Interviewer: The site on this DUF2057 domain-containing protein from Alginatibacterium sediminis mixes charged and polar side chains with a greasy patch. How does a helical minibinder satisfy both?

The target sequence is: MNMNIRKSIYFGLILFSATQVQAAKLSLDQFVHLSFINGVAANELANSSRKSAELSPGTYQIVVKYGNADTFKKNARPFHSKPNILVIEVDERDMKLALPIGYRNVATARYNFDRTPEWSIEYSDGSRKSLKVEQVSGTVMEYDAKIMAAYEQFKASNE

The starting binder is: QSELEEFQELLAQFENFQEFSEEYKDKGYKEQLDKFIAKTAERAADFQEAYEAGDEEKASRALLKFADELEPAQMYLQEVEEEEAAQ

Structure prediction before any mutation:
Amino acid sequence: MNMNIRKSIYFGLILFSATQVQAAKLSLDQFVHLSFINGVAANELANSSRKSAELSPGTYQIVVKYGNADTFKKNARPFHSKPNILVIEVDERDMKLALPIGYRNVATARYNFDRTPEWSIEYSDGSRKSLKVEQVSGTVMEYDAKIMAAYEQFKASNE
Amino acid sequence: QSELEEFQELLAQFENFQEFSEEYKDKGYKEQLDKFIAKTAERAADFQEAYEAGDEEKASRALLKFADELEPAQMYLQEVEEEEAAQ
């Protein structure tokens, strides 16, 4: 009767409200570019670009690169890092993927990327978390295949 | 920064890449360098076509693809330079 119909509609409205999930914004530091999110090229995702992504809560494997390619000076040689694989934990807070400010100096960046770069997430509440990094080895022609293999291992480990 | 300004910055980097790569074409790297040049030039032409047509969405996507093609080209040249310097 009419009372049962009203209860069903009310219950359905509650269920629709419970399915809303807010995305958090990930932004990247200067000279840092987003290459992959969970094995998908960032430029193929509607919710991402080279410098940002919108992510629902969860654990993500991302691939980033440092590239000081902004110079227009003749004979200047930019520096590009190898792909860096990171695992980030996303919740409701906005995030910035950051490197130490000294990495804006190319010589400092090269020195640290030849060793172990120091990645961190800066959350919108002011907290920070250091990230483990895996730098992809080999040549530029091998990188995409190695990135896809790393994602398959990540996916298998988180099942 | 406007899309045209960003394109001009990337184009200058691409011109530098082409100039810097000339030194290595006689050292066995010509075929791969030429492949990067051709593909990256194709992406640059895609932007120019879309921008001249007034297709802002297509121009924005083409600009992104130009940047994403230029990056591995520059990384490859960096590897070549490092390899040659080690000899």

Designer: Mostly through its third helix, with help from the other two. All structures and outcomes here are computed predictions, untested by experiment. Each candidate is compared with the parent, the best design so far.

Interviewer: Take F36L. The binder's F36, in helix 2, rests against target M141.

Designer: Predicted binding is sharply reduced, so the starting design remains the parent. Leucine makes no lasting target contact, probably lacking the ring's reach toward the methionine.

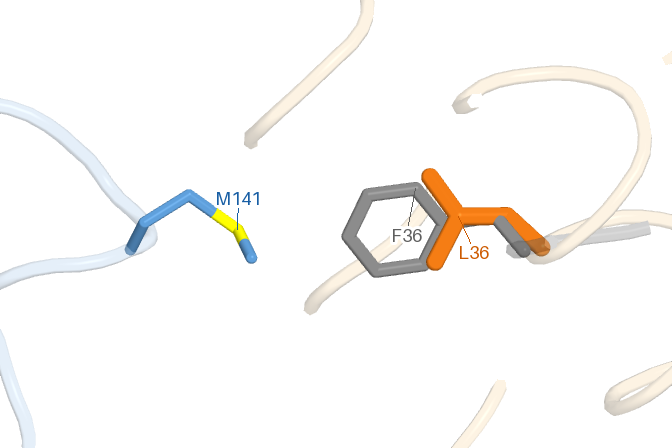
F36L beside target M141, with the old side chain gray, the new one orange and target residues blue. The close-ups each come from a single predicted structure, whose polar contacts are dashed; only those that persist from model to model count as bonds in the text.

Interviewer: What about F20W/L64M? F20, in helix 1, lies against target N75 and R77; L64, in helix 3, against target N43 and R50.

Designer: This candidate is a better predicted binder and becomes the parent. Tryptophan keeps the same partners, methionine shifts to target S49, and binder E82 loses its salt bridge to target R110. A broader ring may suit the arginine, but either swap could be responsible.

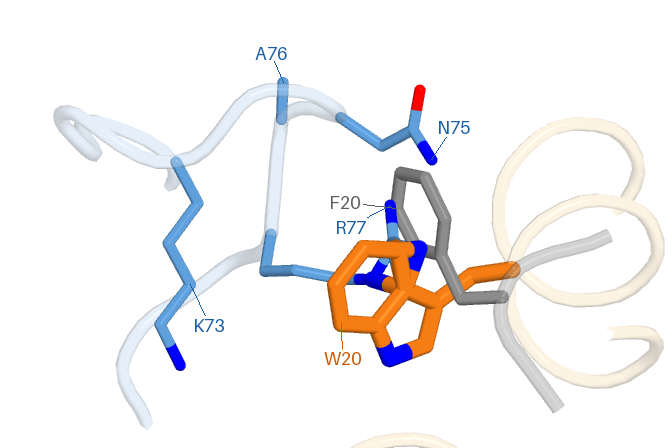
F20W with target K73, N75, A76 and R77.

Interviewer: Y76E changes a helix 3 tyrosine that touches target V140.

Designer: It scores far below the parent and is dropped. The prediction cannot place the binder with confidence, so new contacts are unknown. A charge beside the greasy patch is plausibly costly.

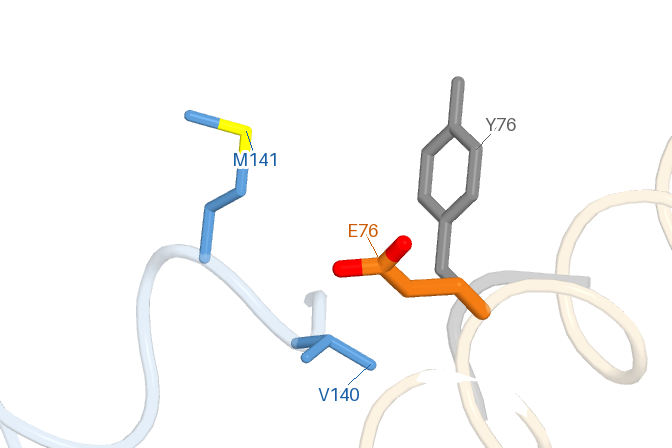
Y76E with target V140 and M141.

Interviewer: And W20V/E79I? W20 meets target N75 and R77. E79, in helix 3, touches target T139 and V140 and hydrogen-bonds to the V140 backbone.

Designer: The pair is predicted to impair binding severely and is not kept. Valine retains only target R77, while isoleucine merely grazes target V140 and Y143. Both the missing ring and the lost hydrogen bond may contribute.

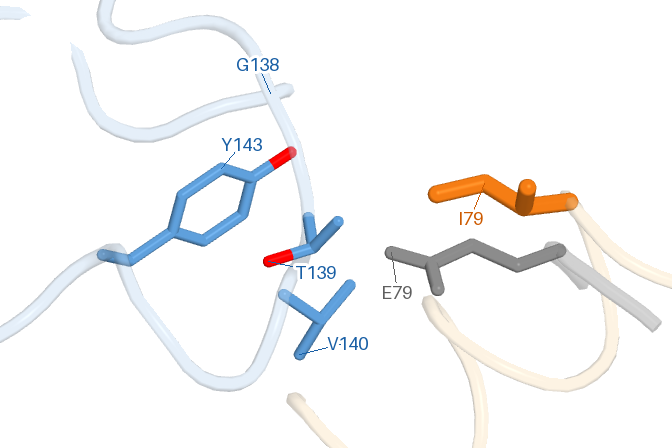
E79I with target G138, T139, V140 and Y143.

Interviewer: Consider Q32D/E71S. Q32, in helix 2, contacts target M141; E71, in helix 3, forms salt bridges with target R50 and K65.

Designer: Predicted binding is reduced, and the parent stays. Aspartate still meets target M141, and serine hydrogen-bonds to target K65. Losing the charge pairing is the likelier cause, though the swaps aren't separated.

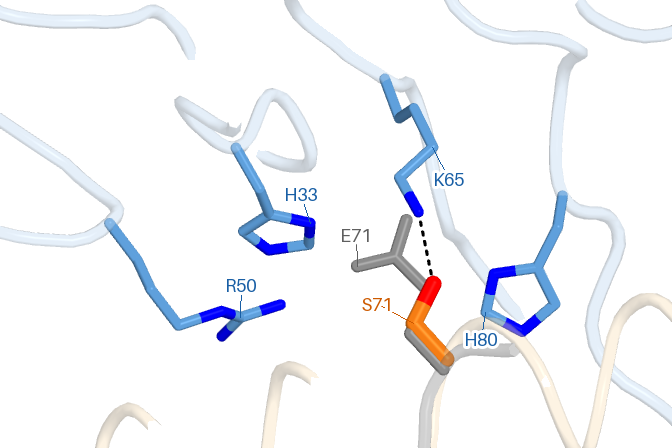
E71S with target H33, R50, K65 and H80.

Interviewer: How does L11M/Q74E fare? L11, in helix 1, has no stable target contact. Q74, in helix 3, touches target P78 and H80, hydrogen-bonding to the histidine.

Designer: It scores above the parent and replaces it. Methionine stays off the interface, glutamate keeps the proline contact and the hydrogen bond, and binder E23 gains a salt bridge to target R77. Extra negative charge may suit this basic region, although L11M could contribute indirectly.

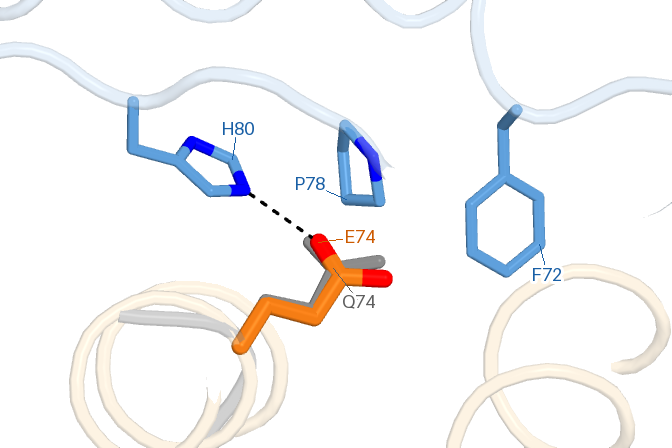
Q74E with target F72, P78 and H80.

Interviewer: Q13N shortens a helix 1 glutamine that now only brushes target A69.

Designer: Predicted binding is essentially unchanged, so the parent stands. Asparagine has no consistent contact, suggesting that this touch contributes little.

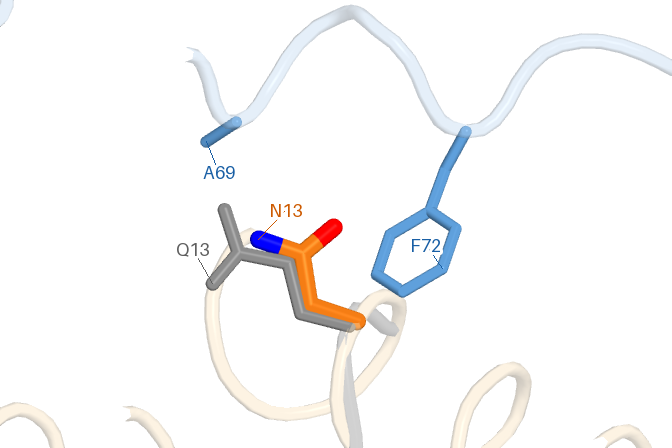
Q13N with target A69 and F72.

Interviewer: Then E71M/E74Q. E71 pairs with target R50 and K65, while E74 meets target P78 and H80.

Designer: This is a much poorer predicted binder, and it is set aside. Methionine lies against target H33, K65 and H80, and glutamine keeps the hydrogen bond to H80. Packing apparently cannot replace the salt bridges, though reverting position 74 may also cost something.

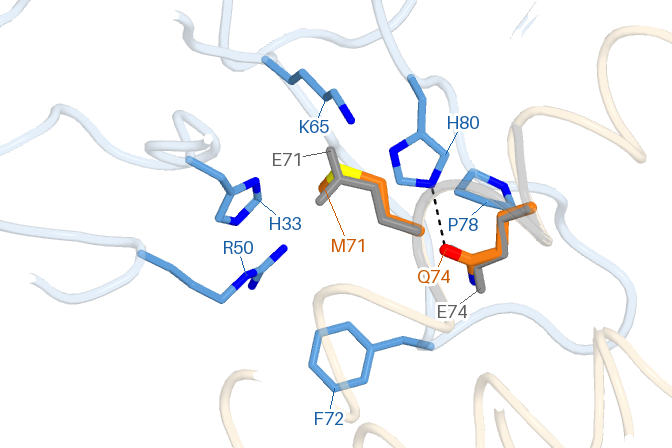
E71M/E74Q with target H33, R50, K65, F72, P78 and H80.

Interviewer: What happens with D68T/E74Y? D68, in helix 3, hydrogen-bonds to target N43 and pairs with target R50. E74 hydrogen-bonds to target H80.

Designer: Predicted binding is greatly reduced; neither swap is kept. Threonine hardly reaches the old partners. Tyrosine lies against target F72, P78 and H80 without the hydrogen bond, and binder K65 loses its salt bridge to target E44. The added aromatic surface seems unable to offset these polar losses.

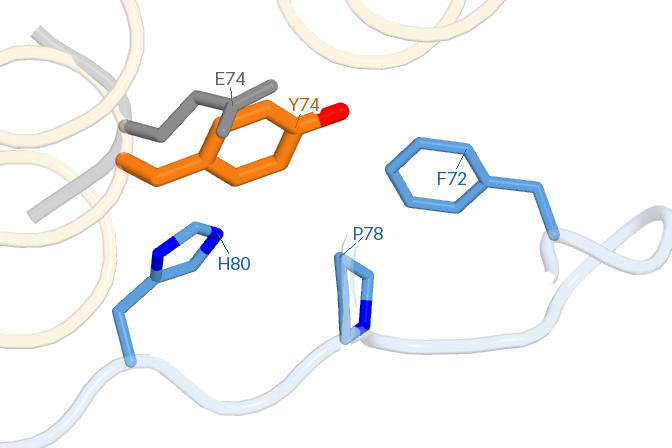
E74Y with target F72, P78 and H80.

Interviewer: F36L/E79A alters the ring against target M141 and the glutamate bonded to the target V140 backbone.

Designer: The candidate scores well below the parent and is discarded. Neither new residue holds a contact, and binder K65 and Y76 lose contacts too. F36L alone is already costly in the predictions, so alanine's share is unclear.

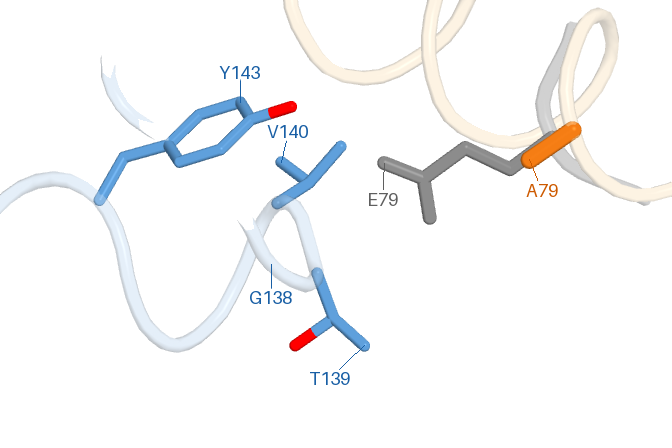
E79A with target G138, T139, V140 and Y143.

Interviewer: And R61F? This helix 3 arginine skims target N43 and E44.

Designer: It is predicted to impair binding, leaving the parent in place. Phenylalanine only brushes target N43. Such faint contacts explain little, but positive charge near target E44 may help.

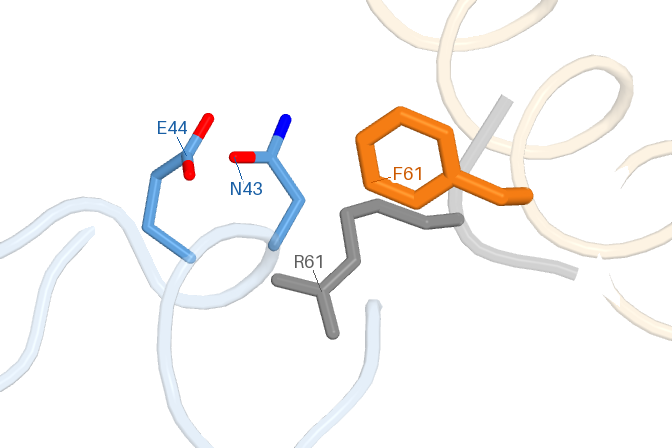
R61F with target N43 and E44.

Interviewer: Take E74K/E79Q. E74 engages target P78 and H80; E79 engages target T139 and the V140 backbone.

Designer: That makes a poorer predicted binder, which is not carried forward. Lysine touches target H80 without hydrogen bonding, and binder E23 loses its bridge to target R77. Glutamine bonds to target Y143 and the G138 and V140 backbones, so I suspect the charge reversal at 74, without proof.

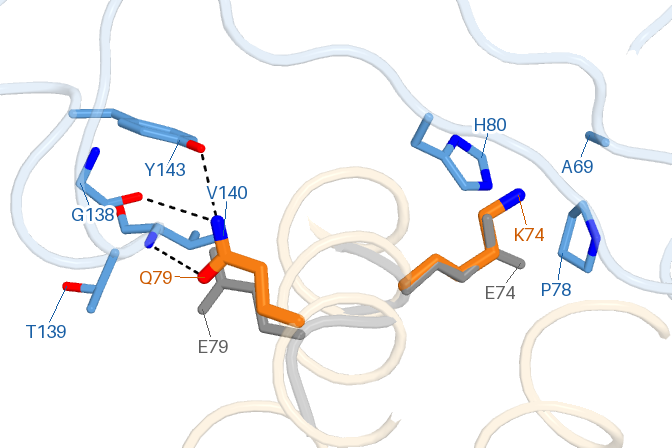
E74K/E79Q with target A69, P78, H80, G138, T139, V140 and Y143.

Interviewer: What of R61E/E79S? R61 sits lightly by target N43 and E44, and E79 holds the target V140 backbone.

Designer: Predicted binding is heavily reduced, so the parent is retained. Neither replacement keeps a steady contact, and binder M64 and K65 lose contacts as well. Serine is probably too short, and glutamate may repel target E44.

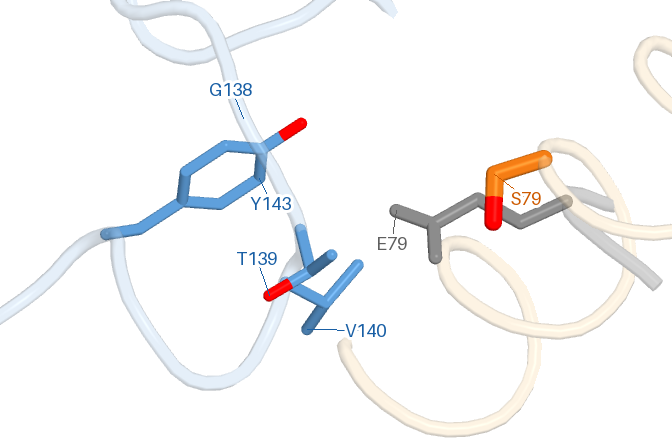
E79S with target G138, T139, V140 and Y143.

Interviewer: Now A12D/M75N. A12, in helix 1, grazes target F72. M75, in helix 3, nestles among target K65, H80, V140 and Y143.

Designer: It scores below the parent and is dropped. Aspartate makes no stable contact, and asparagine keeps only target H80 and V140. A short polar side chain likely fills this space less well, though A12D may share the cost.

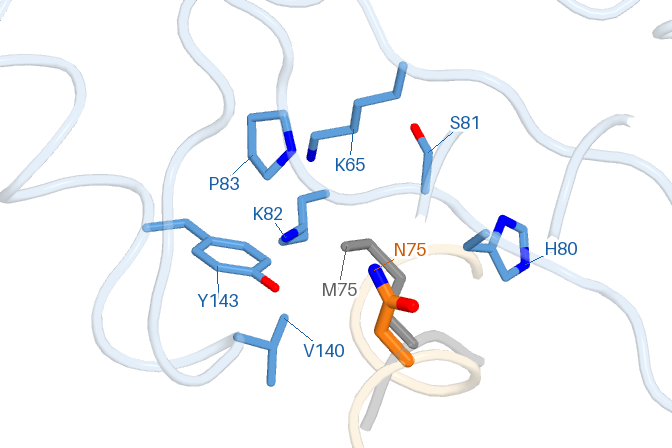
M75N with target K65, H80, S81, K82, P83, V140 and Y143.

Interviewer: P72R replaces a helix 3 proline that just brushes target V140.

Designer: The swap is predicted to improve binding, giving a new parent. Arginine also only grazes target V140, while binder M75, Y76 and E79 lose their packing against it, so contacts don't explain the gain. Proline lacks the backbone NH that a helix uses for hydrogen bonding, and replacing it may steady helix 3.

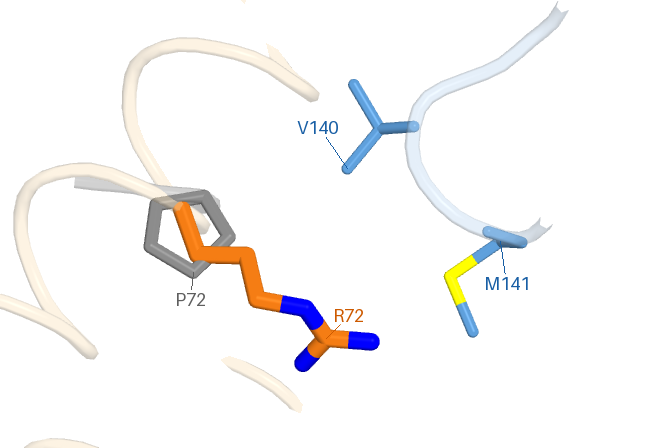
P72R with target V140 and M141.

Interviewer: How about N16F/E71G? N16, in helix 1, is marginally in touch with target N75. E71 bridges to target R50 and K65 and now hydrogen-bonds to target H33.

Designer: Predicted binding is reduced, and the parent stays. Phenylalanine settles against target N75 and R77, but glycine scarcely touches target H80. The lost polar network, and perhaps glycine's flexibility, seem to outweigh the new packing.

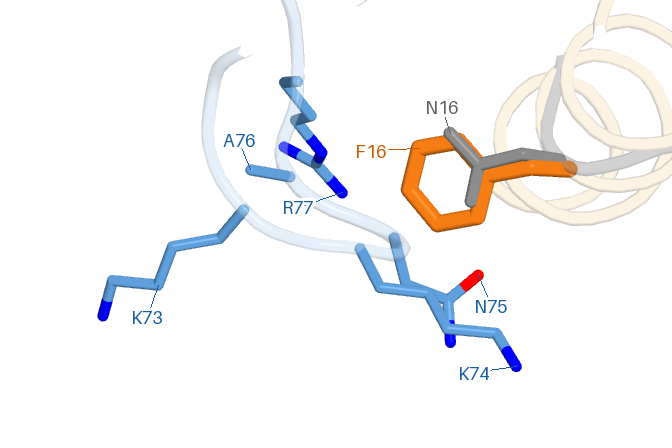
N16F with target K73, K74, N75, A76 and R77.

Interviewer: And E23V/M64F? E23, in helix 1, pairs with target R77; M64 lies against target N43 and S49.

Designer: It scores about level with the parent, which is kept. Valine gives up the salt bridge, while phenylalanine extends to target A42 and R50 as well. The effects may cancel, or both may be small.

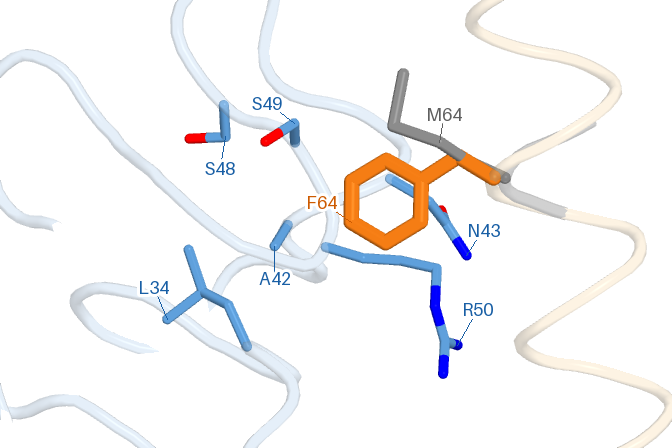
M64F with target L34, A42, N43, S48, S49 and R50.

Interviewer: Which design comes out best overall?

Designer: The one carrying L11M/F20W/L64M/P72R/Q74E. It is a far better predicted binder than the start, with a confidently modelled interface.

Its sequence is: QSELEEFQELMAQFENFQEWSEEYKDKGYKEQLDKFIAKTAERAADFQEAYEAGDEEKASRALMKFADELERAEMYLQEVEEEEAAQ

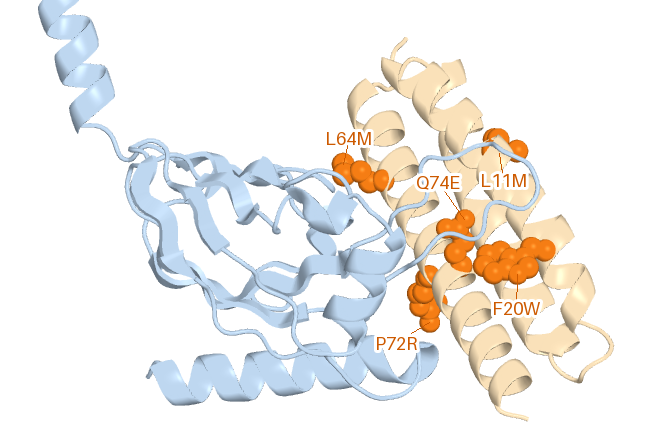
The final complex, with the target pale blue, the binder pale orange and side chains differing from the start as orange spheres.

Interviewer: What does this target want from a binder?

Designer: The predictions favor an acidic face on helix 3: D68 toward target N43 and R50, E71 toward target H33, R50 and K65, and E74 toward target H80. Position 79 appears to need a long polar side chain that reaches the target V140 backbone. Binder R61 and K65 supply positive charge near target N43 and E44, while binder E23 and E81 pair with target R77.

Around these, the predictions favor aromatic F36 against target M141, a large ring at binder position 20 against target R77, and methionine at 75 among target K65, H80 and Y143. Binder positions 13 and 64 look more tolerant. Avoid proline at 72, glutamate at 76, shrinking F36, and trading the helix 3 acids for greasy or tiny residues. Much of this comes from paired swaps, so the pattern is firmer than any single residue's share.